# Reading a minibinder's interface with the MnmE G domain

The target is the TrmE-type G domain of the tRNA modification GTPase MnmE from Wolinella succinogenes: GYKLAIIGRPNVGKSSLLNALLLWERAIVSDIPGTTRDTIEESLHLGNHWVRIVDTAGIREAQDAIEKIGIERTLLALKESDMVLALFDSSQSLSPEDEQIKELLRAHQENRRILVLFNKSDLSRELQDSELESYPHRYISAKEGGVEELLSLLASWLD

The starting design is a 64-residue minibinder: PEGVEIEYDEEKNRFTAPFRDDRGRRWVLLYRPKKASIDSEAELEADKAEIRELIESFLEYLRQ

This is the structural model for those sequences.
Amino acid sequence: GYKLAIIGRPNVGKSSLLNALLLWERAIVSDIPGTTRDTIEESLHLGNHWVRIVDTAGIREAQDAIEKIGIERTLLALKESDMVLALFDSSQSLSPEDEQIKELLRAHQENRRILVLFNKSDLSRELQDSELESYPHRYISAKEGGVEELLSLLASWLD
Amino acid sequence: PEGVEIEYDEEKNRFTAPFRDDRGRRWVLLYRPKKASIDSEAELEADKAEIRELIESFLEYLRQ
Repeated sequence: GYKLAIIGRPNVGKSSLLNALLLWERAIVSDIPGTTRDTIEESLHLGNHWVRIVDTAGIREAQDAIEKIGIERTLLALKESDMVLALFDSSQSLSPEDEQIKELLRAHQENRRILVLFNKSDLSRELQDSELESYPHRYISAKEGGVEELLSLLASWLD
Repeated sequence: PEGVEIEYDEEKNRFTAPFRDDRGRRWVLLYRPKKASIDSEAELEADKAEIRELIESFLEYLRQ
């Protein structure tokens, strides 16, 4: 089966995006009693394929993170995945942590498909970066829009 | 499969279906119908049938 990574610095909206994807489509989640949250597996049914979301525990932990990106953990998720959703906050200029994400994408874009997502697009669009805009990209908002189109795009990549 | 209890939350327009795989691991299918509301028993049973097919598909995926 295919694997999907969601990456980005803390507080860019990774956990919110994960929740929106699971609630919008057909998803299977696990809860294995007596284990840590890092053993929880979440999968989406896209087209006729099951797609496992890599390191969902890390995505949910990042919602509570104190400003530091887990670069090694991000790299592992990126290397494991067939598809990558790279999130950036469109309402803010790039941070040093965002620049680290850009470097990982640049170094590891072979053998996987990368979609850049500019989140919080219902606010001001302060982020402007020609390198990020050179990837396939979409503007999304936590409130609405883009999730159905995003899922359709991802499904088309599995054909 | 047939023994799976499928619950429908009418207010949220969402099905949930807990099930176990062959190794005893616990899973929950979350399913949003394509229609904004379910208006008949036939529509309800059609969605439940699709849910059971999705669960079987997932179980086969796990066996590979």

At the outset, the binder's third strand pairs with the target strand around Ala27 to Val29. The binder's helix lies against target Trp50, and target Arg26 sits in a loop at one end of the paired strands. All structures and binding changes here come from a prediction model, not from measurement.

Each mutant is compared with the working design, the best one so far. Substitutions always refer to the binder.

## 1. L54E

Is L54E, in the helix, predicted to impair binding?

Result: Yes, it is. Binder Leu54 rests against target Arg26, His45 and Trp50, while the glutamate mutant cannot be placed reliably. Burying a charge on this patch is probably costly.

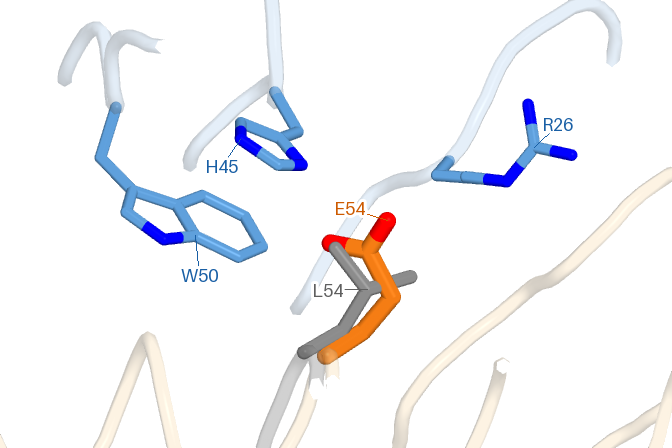
L54E with target Arg26, His45 and Trp50; close-ups show the old side chain in gray, the new in orange and target residues in blue. Dashes in these pictures mark polar contacts in a single prediction; the description keeps to bonds found in a majority of the models.

## 2. L29I

Is L29I, in the third strand, a predicted gain, a loss or neutral?

Result: Neutral. Leucine and isoleucine both touch target Ile28, and their similar size and hydrophobicity likely make them interchangeable here. Binder Leu29 stays.

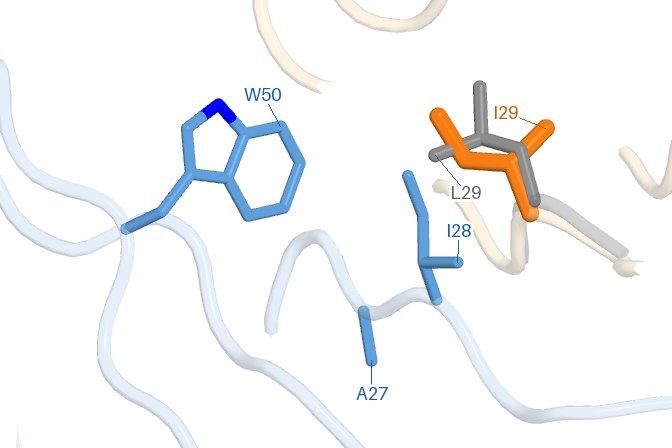
L29I with target Ala27, Ile28 and Trp50.

## 3. R14Y

Does R14Y, in the second strand, tighten the modelled grip?

Result: Seemingly not; it stays similar. Binder Arg14 only grazes target Leu23, and tyrosine makes no consistent contact, so the position looks peripheral. The arginine stays.

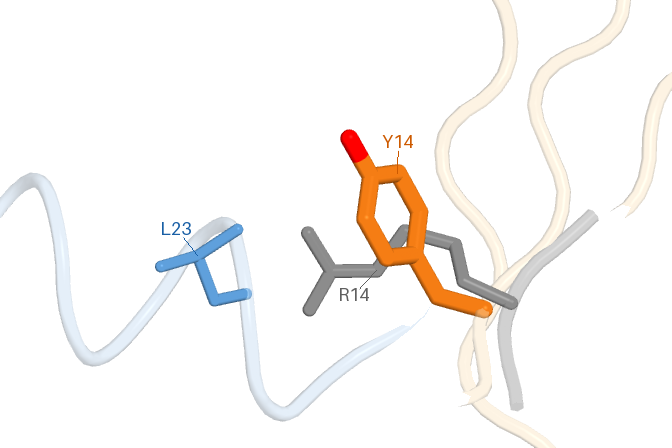
R14Y with target Leu23.

## 4. F58M

Does F58M, in the helix, make a better or worse predicted binder?

Result: A better one, which becomes the working design. Binder Phe58 touches target Ile28 and Trp50; methionine keeps Trp50 but trades Ile28 for Val29. Binder Phe19 makes the same switch.

The strand pairing moves too: binder Val28 loses its backbone hydrogen bond to target Val29, and binder Arg26 gains one to target Ile32. A flexible methionine may let the strands settle into a better alignment than a rigid ring allows.

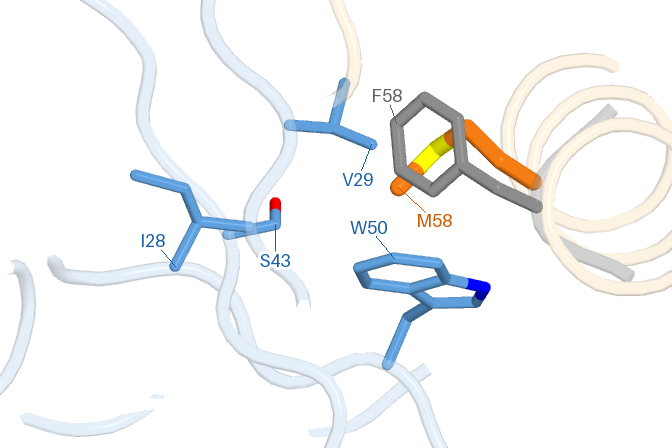
F58M with target Ile28, Val29, Ser43 and Trp50.

## 5. W27R and D47E

Do W27R in the third strand and D47E in the helix impair predicted binding?

Result: No, they improve it, and both are carried forward. Binder Trp27 lies against target Val29, Ser30, Asp31 and Glu41. Arginine keeps the Val29 contact and forms salt bridges with both acids. Binder Arg25 also engages them, although binder Glu50 loses its bridge to target Arg26.

Position 47 has no consistent target contact either way. Charge pairing is the likely explanation, but neither substitution is tested alone.

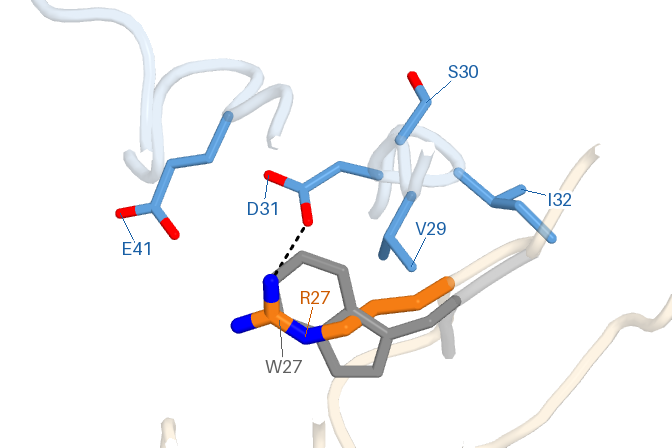
W27R with target Val29, Ser30, Asp31, Ile32 and Glu41.

## 6. V28F and L30V

Are V28F and L30V, both in the third strand, together a predicted gain, a loss or neutral?

Result: A loss. Their backbone hydrogen bonds, to target Ser30 and Ile28 respectively, survive. Binder Phe28 still touches target Ile32 but no longer nestles against Ser30, while binder Val30 keeps its Ile28 contact. These small differences do not reveal which substitution is responsible.

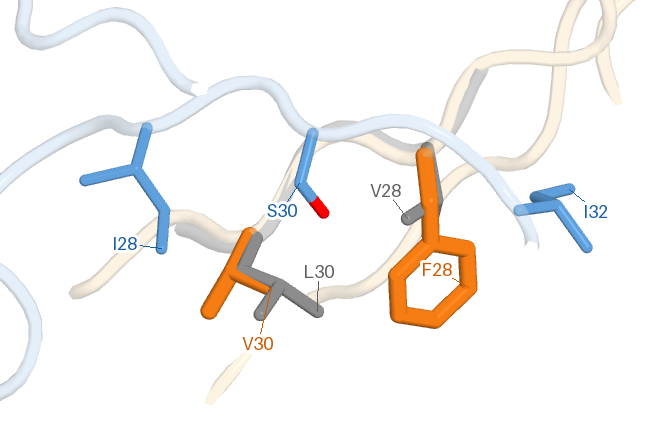
V28F and L30V with target Ile28, Ser30 and Ile32.

## 7. L29F

Does the L29F mutant hold the target more tightly in the model?

Result: Seemingly not; its grip loosens. Binder Leu29 now meets target Val29 and Trp50, and phenylalanine adds Ala27. However, binder Leu54 loses its packing with target Trp50, and binder Arg26 with target Ile32. Since isoleucine is tolerated earlier, the ring may simply crowd its neighbours.

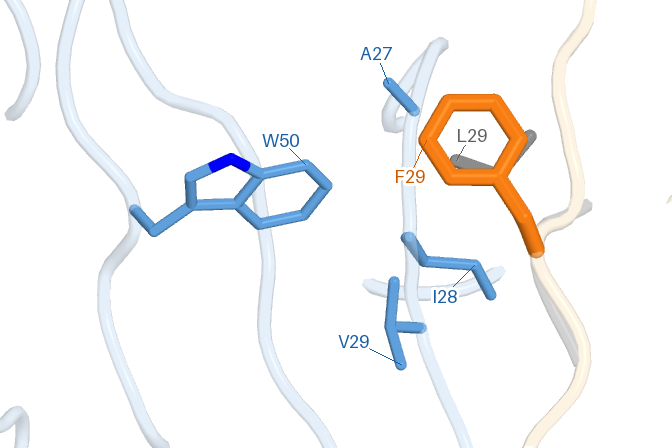
L29F with target Ala27, Ile28, Val29 and Trp50.

## 8. Y31F

Is the binder expected to be better or worse with Y31F, at the end of the third strand?

Result: Much worse. Binder Tyr31 lies against target Arg26, and removing just its hydroxyl leaves no dependable model of the complex. Tyr31 hydrogen-bonds to that arginine in the starting design but not in the working design, so current contacts do not fully explain the drop.

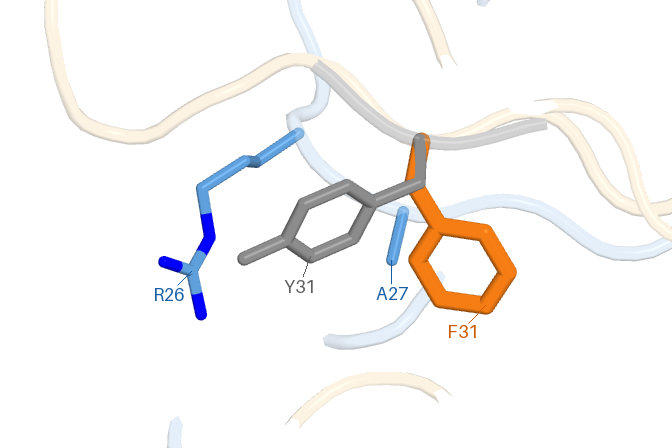
Y31F, overlaid on the earlier design's pose, with target Arg26 and Ala27.

## 9. Y31E

Does Y31E impair modelled binding?

Result: Yes, severely. Glutamate could in principle pair with target Arg26, yet no reliable arrangement emerges. A negative charge apparently cannot replace tyrosine's combination of a flat ring and a hydroxyl.

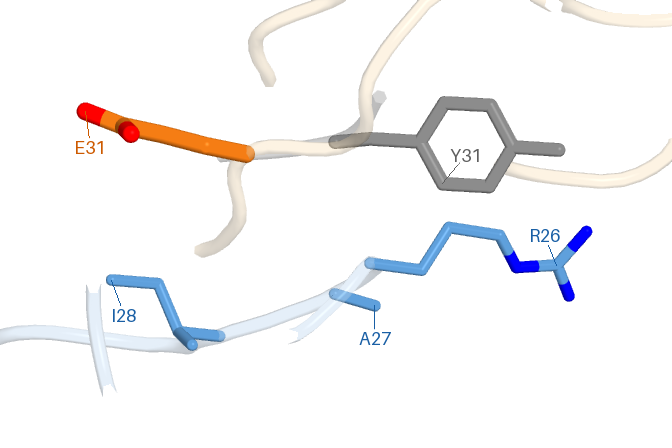
Y31E, overlaid on the earlier design's pose, with target Arg26, Ala27 and Ile28.

## 10. M58Y

Does M58Y count as a gain, a loss or neutral for predicted binding?

Result: A loss. Tyrosine keeps target Trp50 but moves from Val29 back to Ile28, as does binder Phe19. Binder Arg25 loses its salt bridges to target Asp31 and Glu41, though binder Arg26 picks up Asp31. The echo of Phe58 suggests that a ring here promotes the less favorable arrangement.

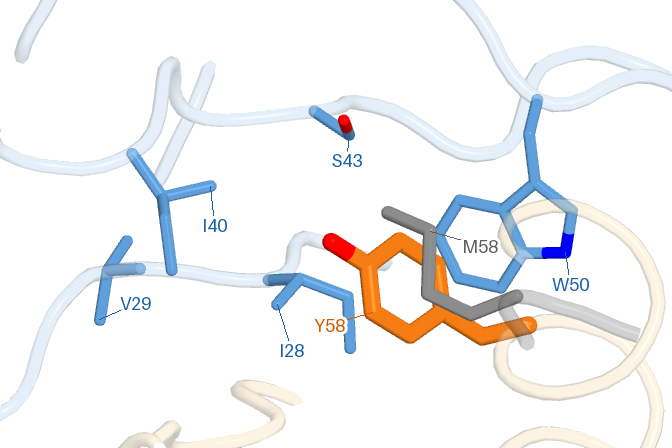
M58Y with target Ile28, Val29, Ile40, Ser43 and Trp50.

## 11. R25N

Does R25N, early in the third strand, strengthen the predicted hold?

Result: Seemingly not; it weakens. Binder Arg25 forms salt bridges with target Asp31, Asp38 and Glu41 and hydrogen-bonds to the Thr39 backbone. Asparagine instead meets target Thr36 and the Arg37 backbone, and binder Arg27 loses target Glu41. This acidic cluster appears to need a long, positive side chain.

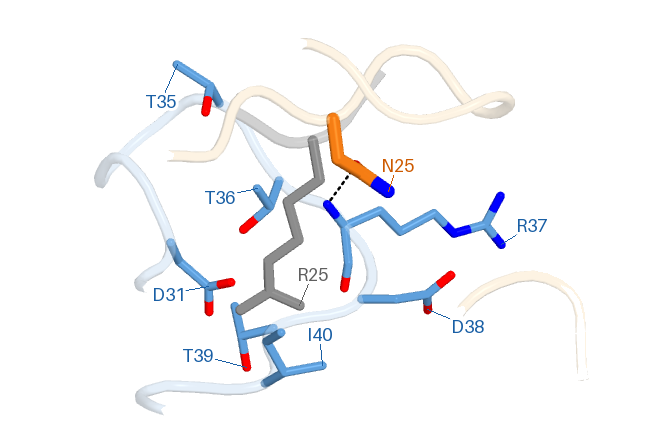
R25N with target Asp31 and the loop from Thr35 to Ile40.

## 12. L30F

Does L30F make the computed binding better or worse?

Result: Neither; it stays comparable. Both side chains touch target Ile28, and the backbone hydrogen bond to it persists. There seems to be room for a ring but no reward, so binder Leu30 stays.

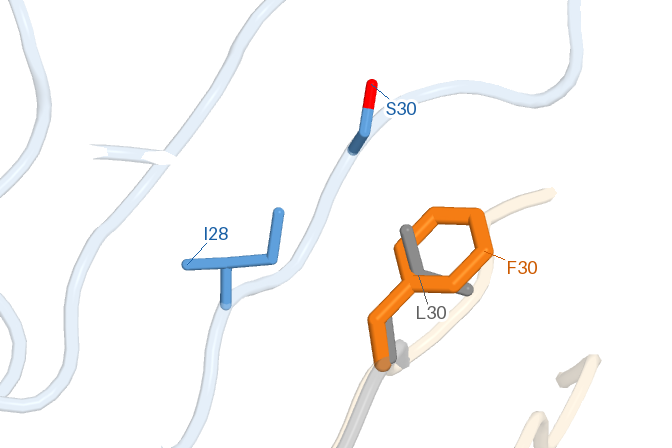
L30F with target Ile28 and Ser30.

## 13. E50Y

Is E50Y, in the helix, expected to impair binding?

Result: No, it improves binding in the model and joins the working design. Binder Glu50 no longer has a consistent partner, and tyrosine only brushes target His45, while binder Tyr31 gains contact with target Ala27. The benefit may be indirect, as these modest changes hardly explain it.

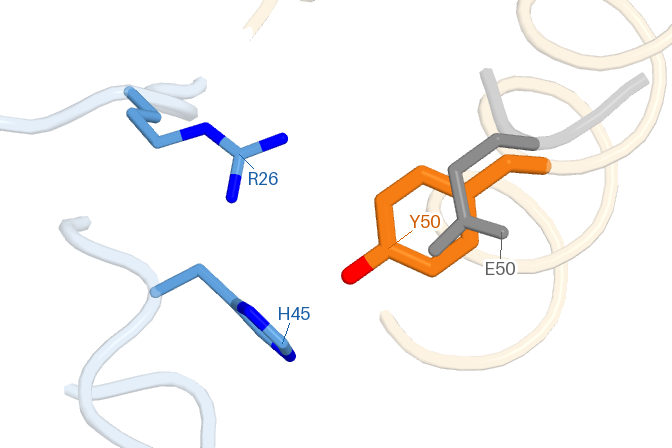
E50Y with target Arg26 and His45.

## 14. V28S and Y31Q

Do V28S and Y31Q amount to a predicted gain, a loss or no change?

Result: A large loss. Binder Ser28 keeps its backbone bond to target Ser30 and its Ile32 contact, but stops packing against Ser30. Binder Gln31 retains target Ala27 but gives up tyrosine's hydrogen bond and packing with Arg26. Binder Arg32 also loses a hydrogen bond to that arginine, while binder Pro33 gains one. Earlier mutants make Y31Q the natural suspect, though V28S may contribute.

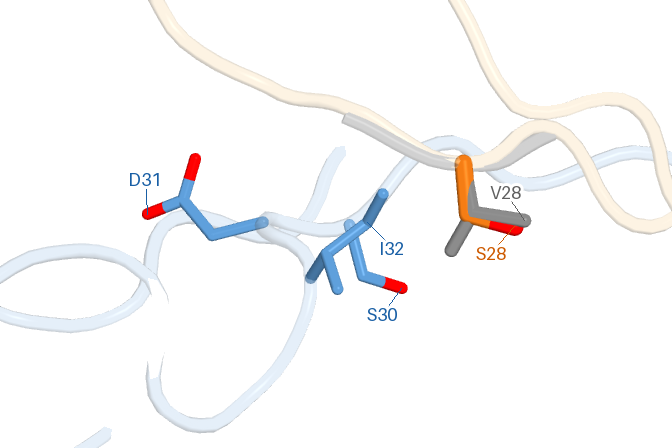
V28S with target Ser30, Asp31 and Ile32.

## 15. K34D

Does K34D, in the loop after the third strand, give a tighter predicted grip?

Result: Seemingly not; it is much the same. Binder Lys34 sits near the similarly charged target Arg26, and aspartate turns that into a salt bridge. Elsewhere, binder Val28 stops packing against target Ser30. The bridge may be too exposed to water to help, and Lys34 stays.

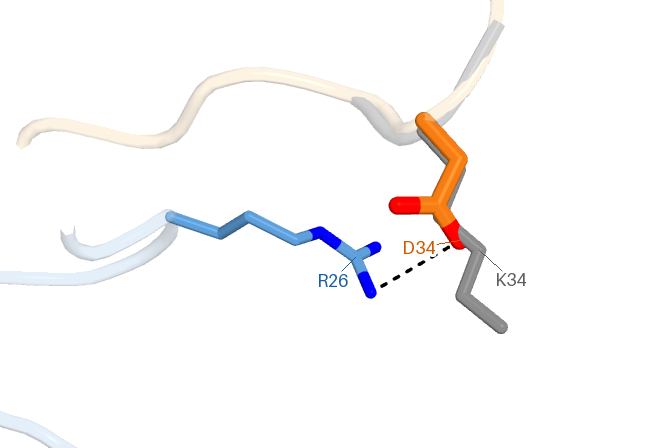
K34D with target Arg26.

## 16. Y31D

Does Y31D yield a better or worse binder in the model?

Result: A far worse one. Binder Tyr31 hydrogen-bonds to target Arg26 and rests against both it and Ala27; with aspartate, the complex cannot be modelled with confidence. Like glutamate, a shorter acid seems unable to stand in for the ring and hydroxyl.

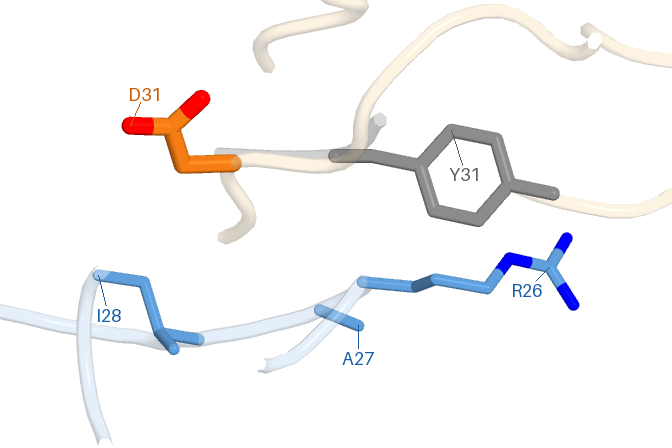
Y31D, overlaid on the earlier design's pose, with target Arg26, Ala27 and Ile28.

## 17. L54S

Does L54S harm predicted binding?

Result: Yes, greatly. Binder Leu54 sits against target His45 and Trp50, with a backbone hydrogen bond to Trp50, whereas serine scarcely reaches the tryptophan. Binder Tyr61 also loses its packing with target Arg52, and binder Arg25 its bridge to target Asp38. Together with L54E, this suggests a need for hydrophobic bulk.

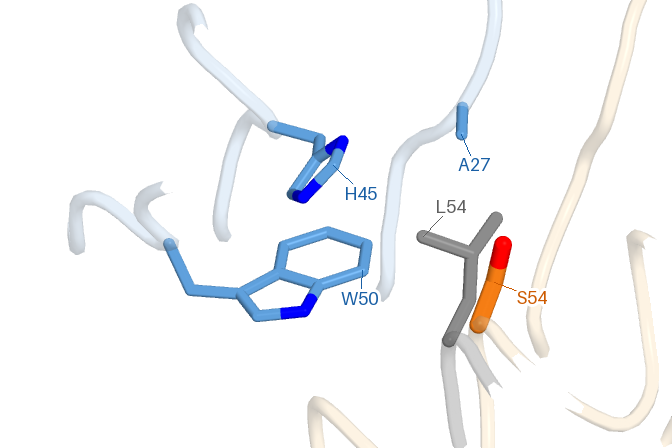
L54S with target Ala27, His45 and Trp50.

## 18. P33K and L62F

Are P33K in the loop and L62F near the helix end a predicted gain, a loss or neutral?

Result: A large loss. Binder Pro33 lightly touches target Arg26, and lysine puts a positive charge beside it. Position 62 stays marginal, grazing target Glu41 instead of Arg52. Binder Arg25 loses its links to target Asp31, Asp38 and Thr39. Repulsion, a floppier loop or the added ring could each play a part.

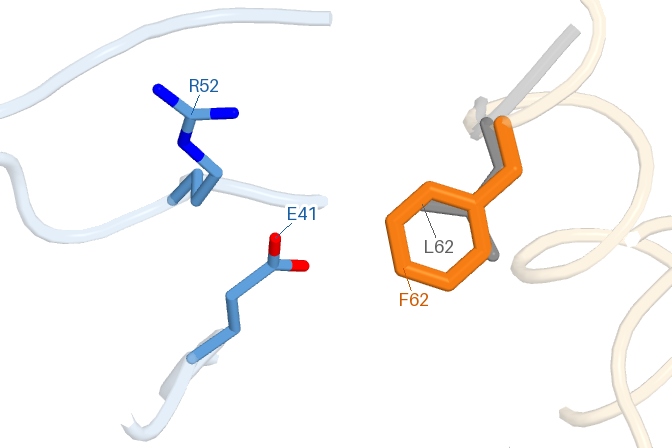
L62F with target Glu41 and Arg52.

## 19. R26Q and R27Q

Do R26Q and R27Q, in the third strand, tighten the modelled hold?

Result: Seemingly not; it loosens. Binder Gln26 preserves the contacts with target Ile32 and Thr35, including the backbone bond to Ile32. Binder Gln27 keeps target Val29 and hydrogen-bonds to Asp31, but the salt bridges to Asp31 and Glu41 disappear. Binder Arg25 also lets go of target Asp31, Asp38 and Thr39. Lost positive charge is a plausible cause, though the substitutions are not separated.

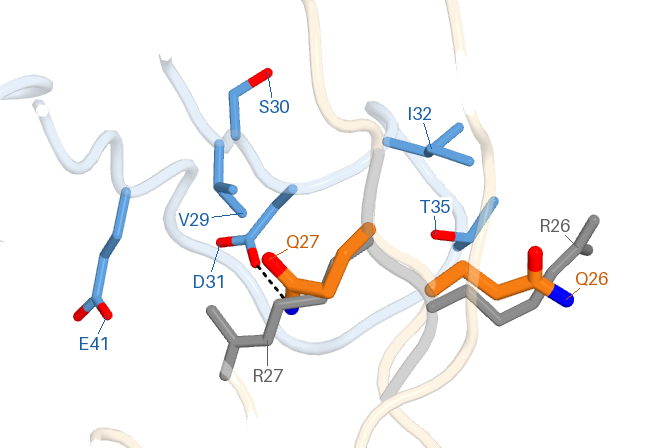
R26Q and R27Q with target Val29, Ser30, Asp31, Ile32, Thr35 and Glu41.

## The best design

The best design comes from mutant 13 and carries W27R, D47E, E50Y and F58M. It has a confidently modelled interface and is predicted to bind far better than the start.

Its sequence is: PEGVEIEYDEEKNRFTAPFRDDRGRRRVLLYRPKKASIDSEAELEAEKAYIRELIESMLEYLRQ

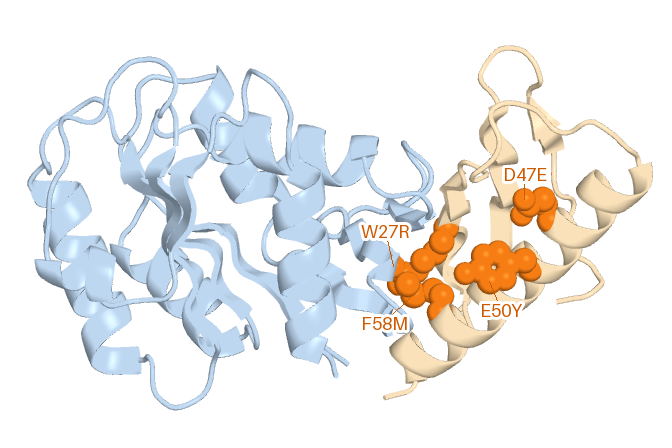
The final complex, with the target in pale blue, the binder in pale orange and side chains that differ from the start as orange spheres.

## What this target wants

The predictions favor a binder strand that pairs along the target's edge, with binder positions 26, 28, 30 and 32 making backbone hydrogen bonds to target Ile32, Ser30, Ile28 and Arg26, respectively. At one end, they favor arginines at binder positions 25 and 27, facing the acidic cluster of target Asp31, Asp38 and Glu41. At the other, they favor binder Tyr31 against target Arg26; every mutant that replaces it fares far worse.

Around target Val29 and Trp50, the preference is for nonaromatic hydrophobic side chains: binder Leu29, Leu54 and Met58. Binder Phe19, Ser57 and Tyr61 complete that patch, though they are untested. Tyrosine is favored over glutamate at binder position 50 for less obvious reasons, while positions 14, 30 and 34 tolerate the single substitutions tried.

The predictions argue against rings at binder positions 29 and 58, small polar or acidic residues at 54, and removing positive charge opposite the acidic cluster.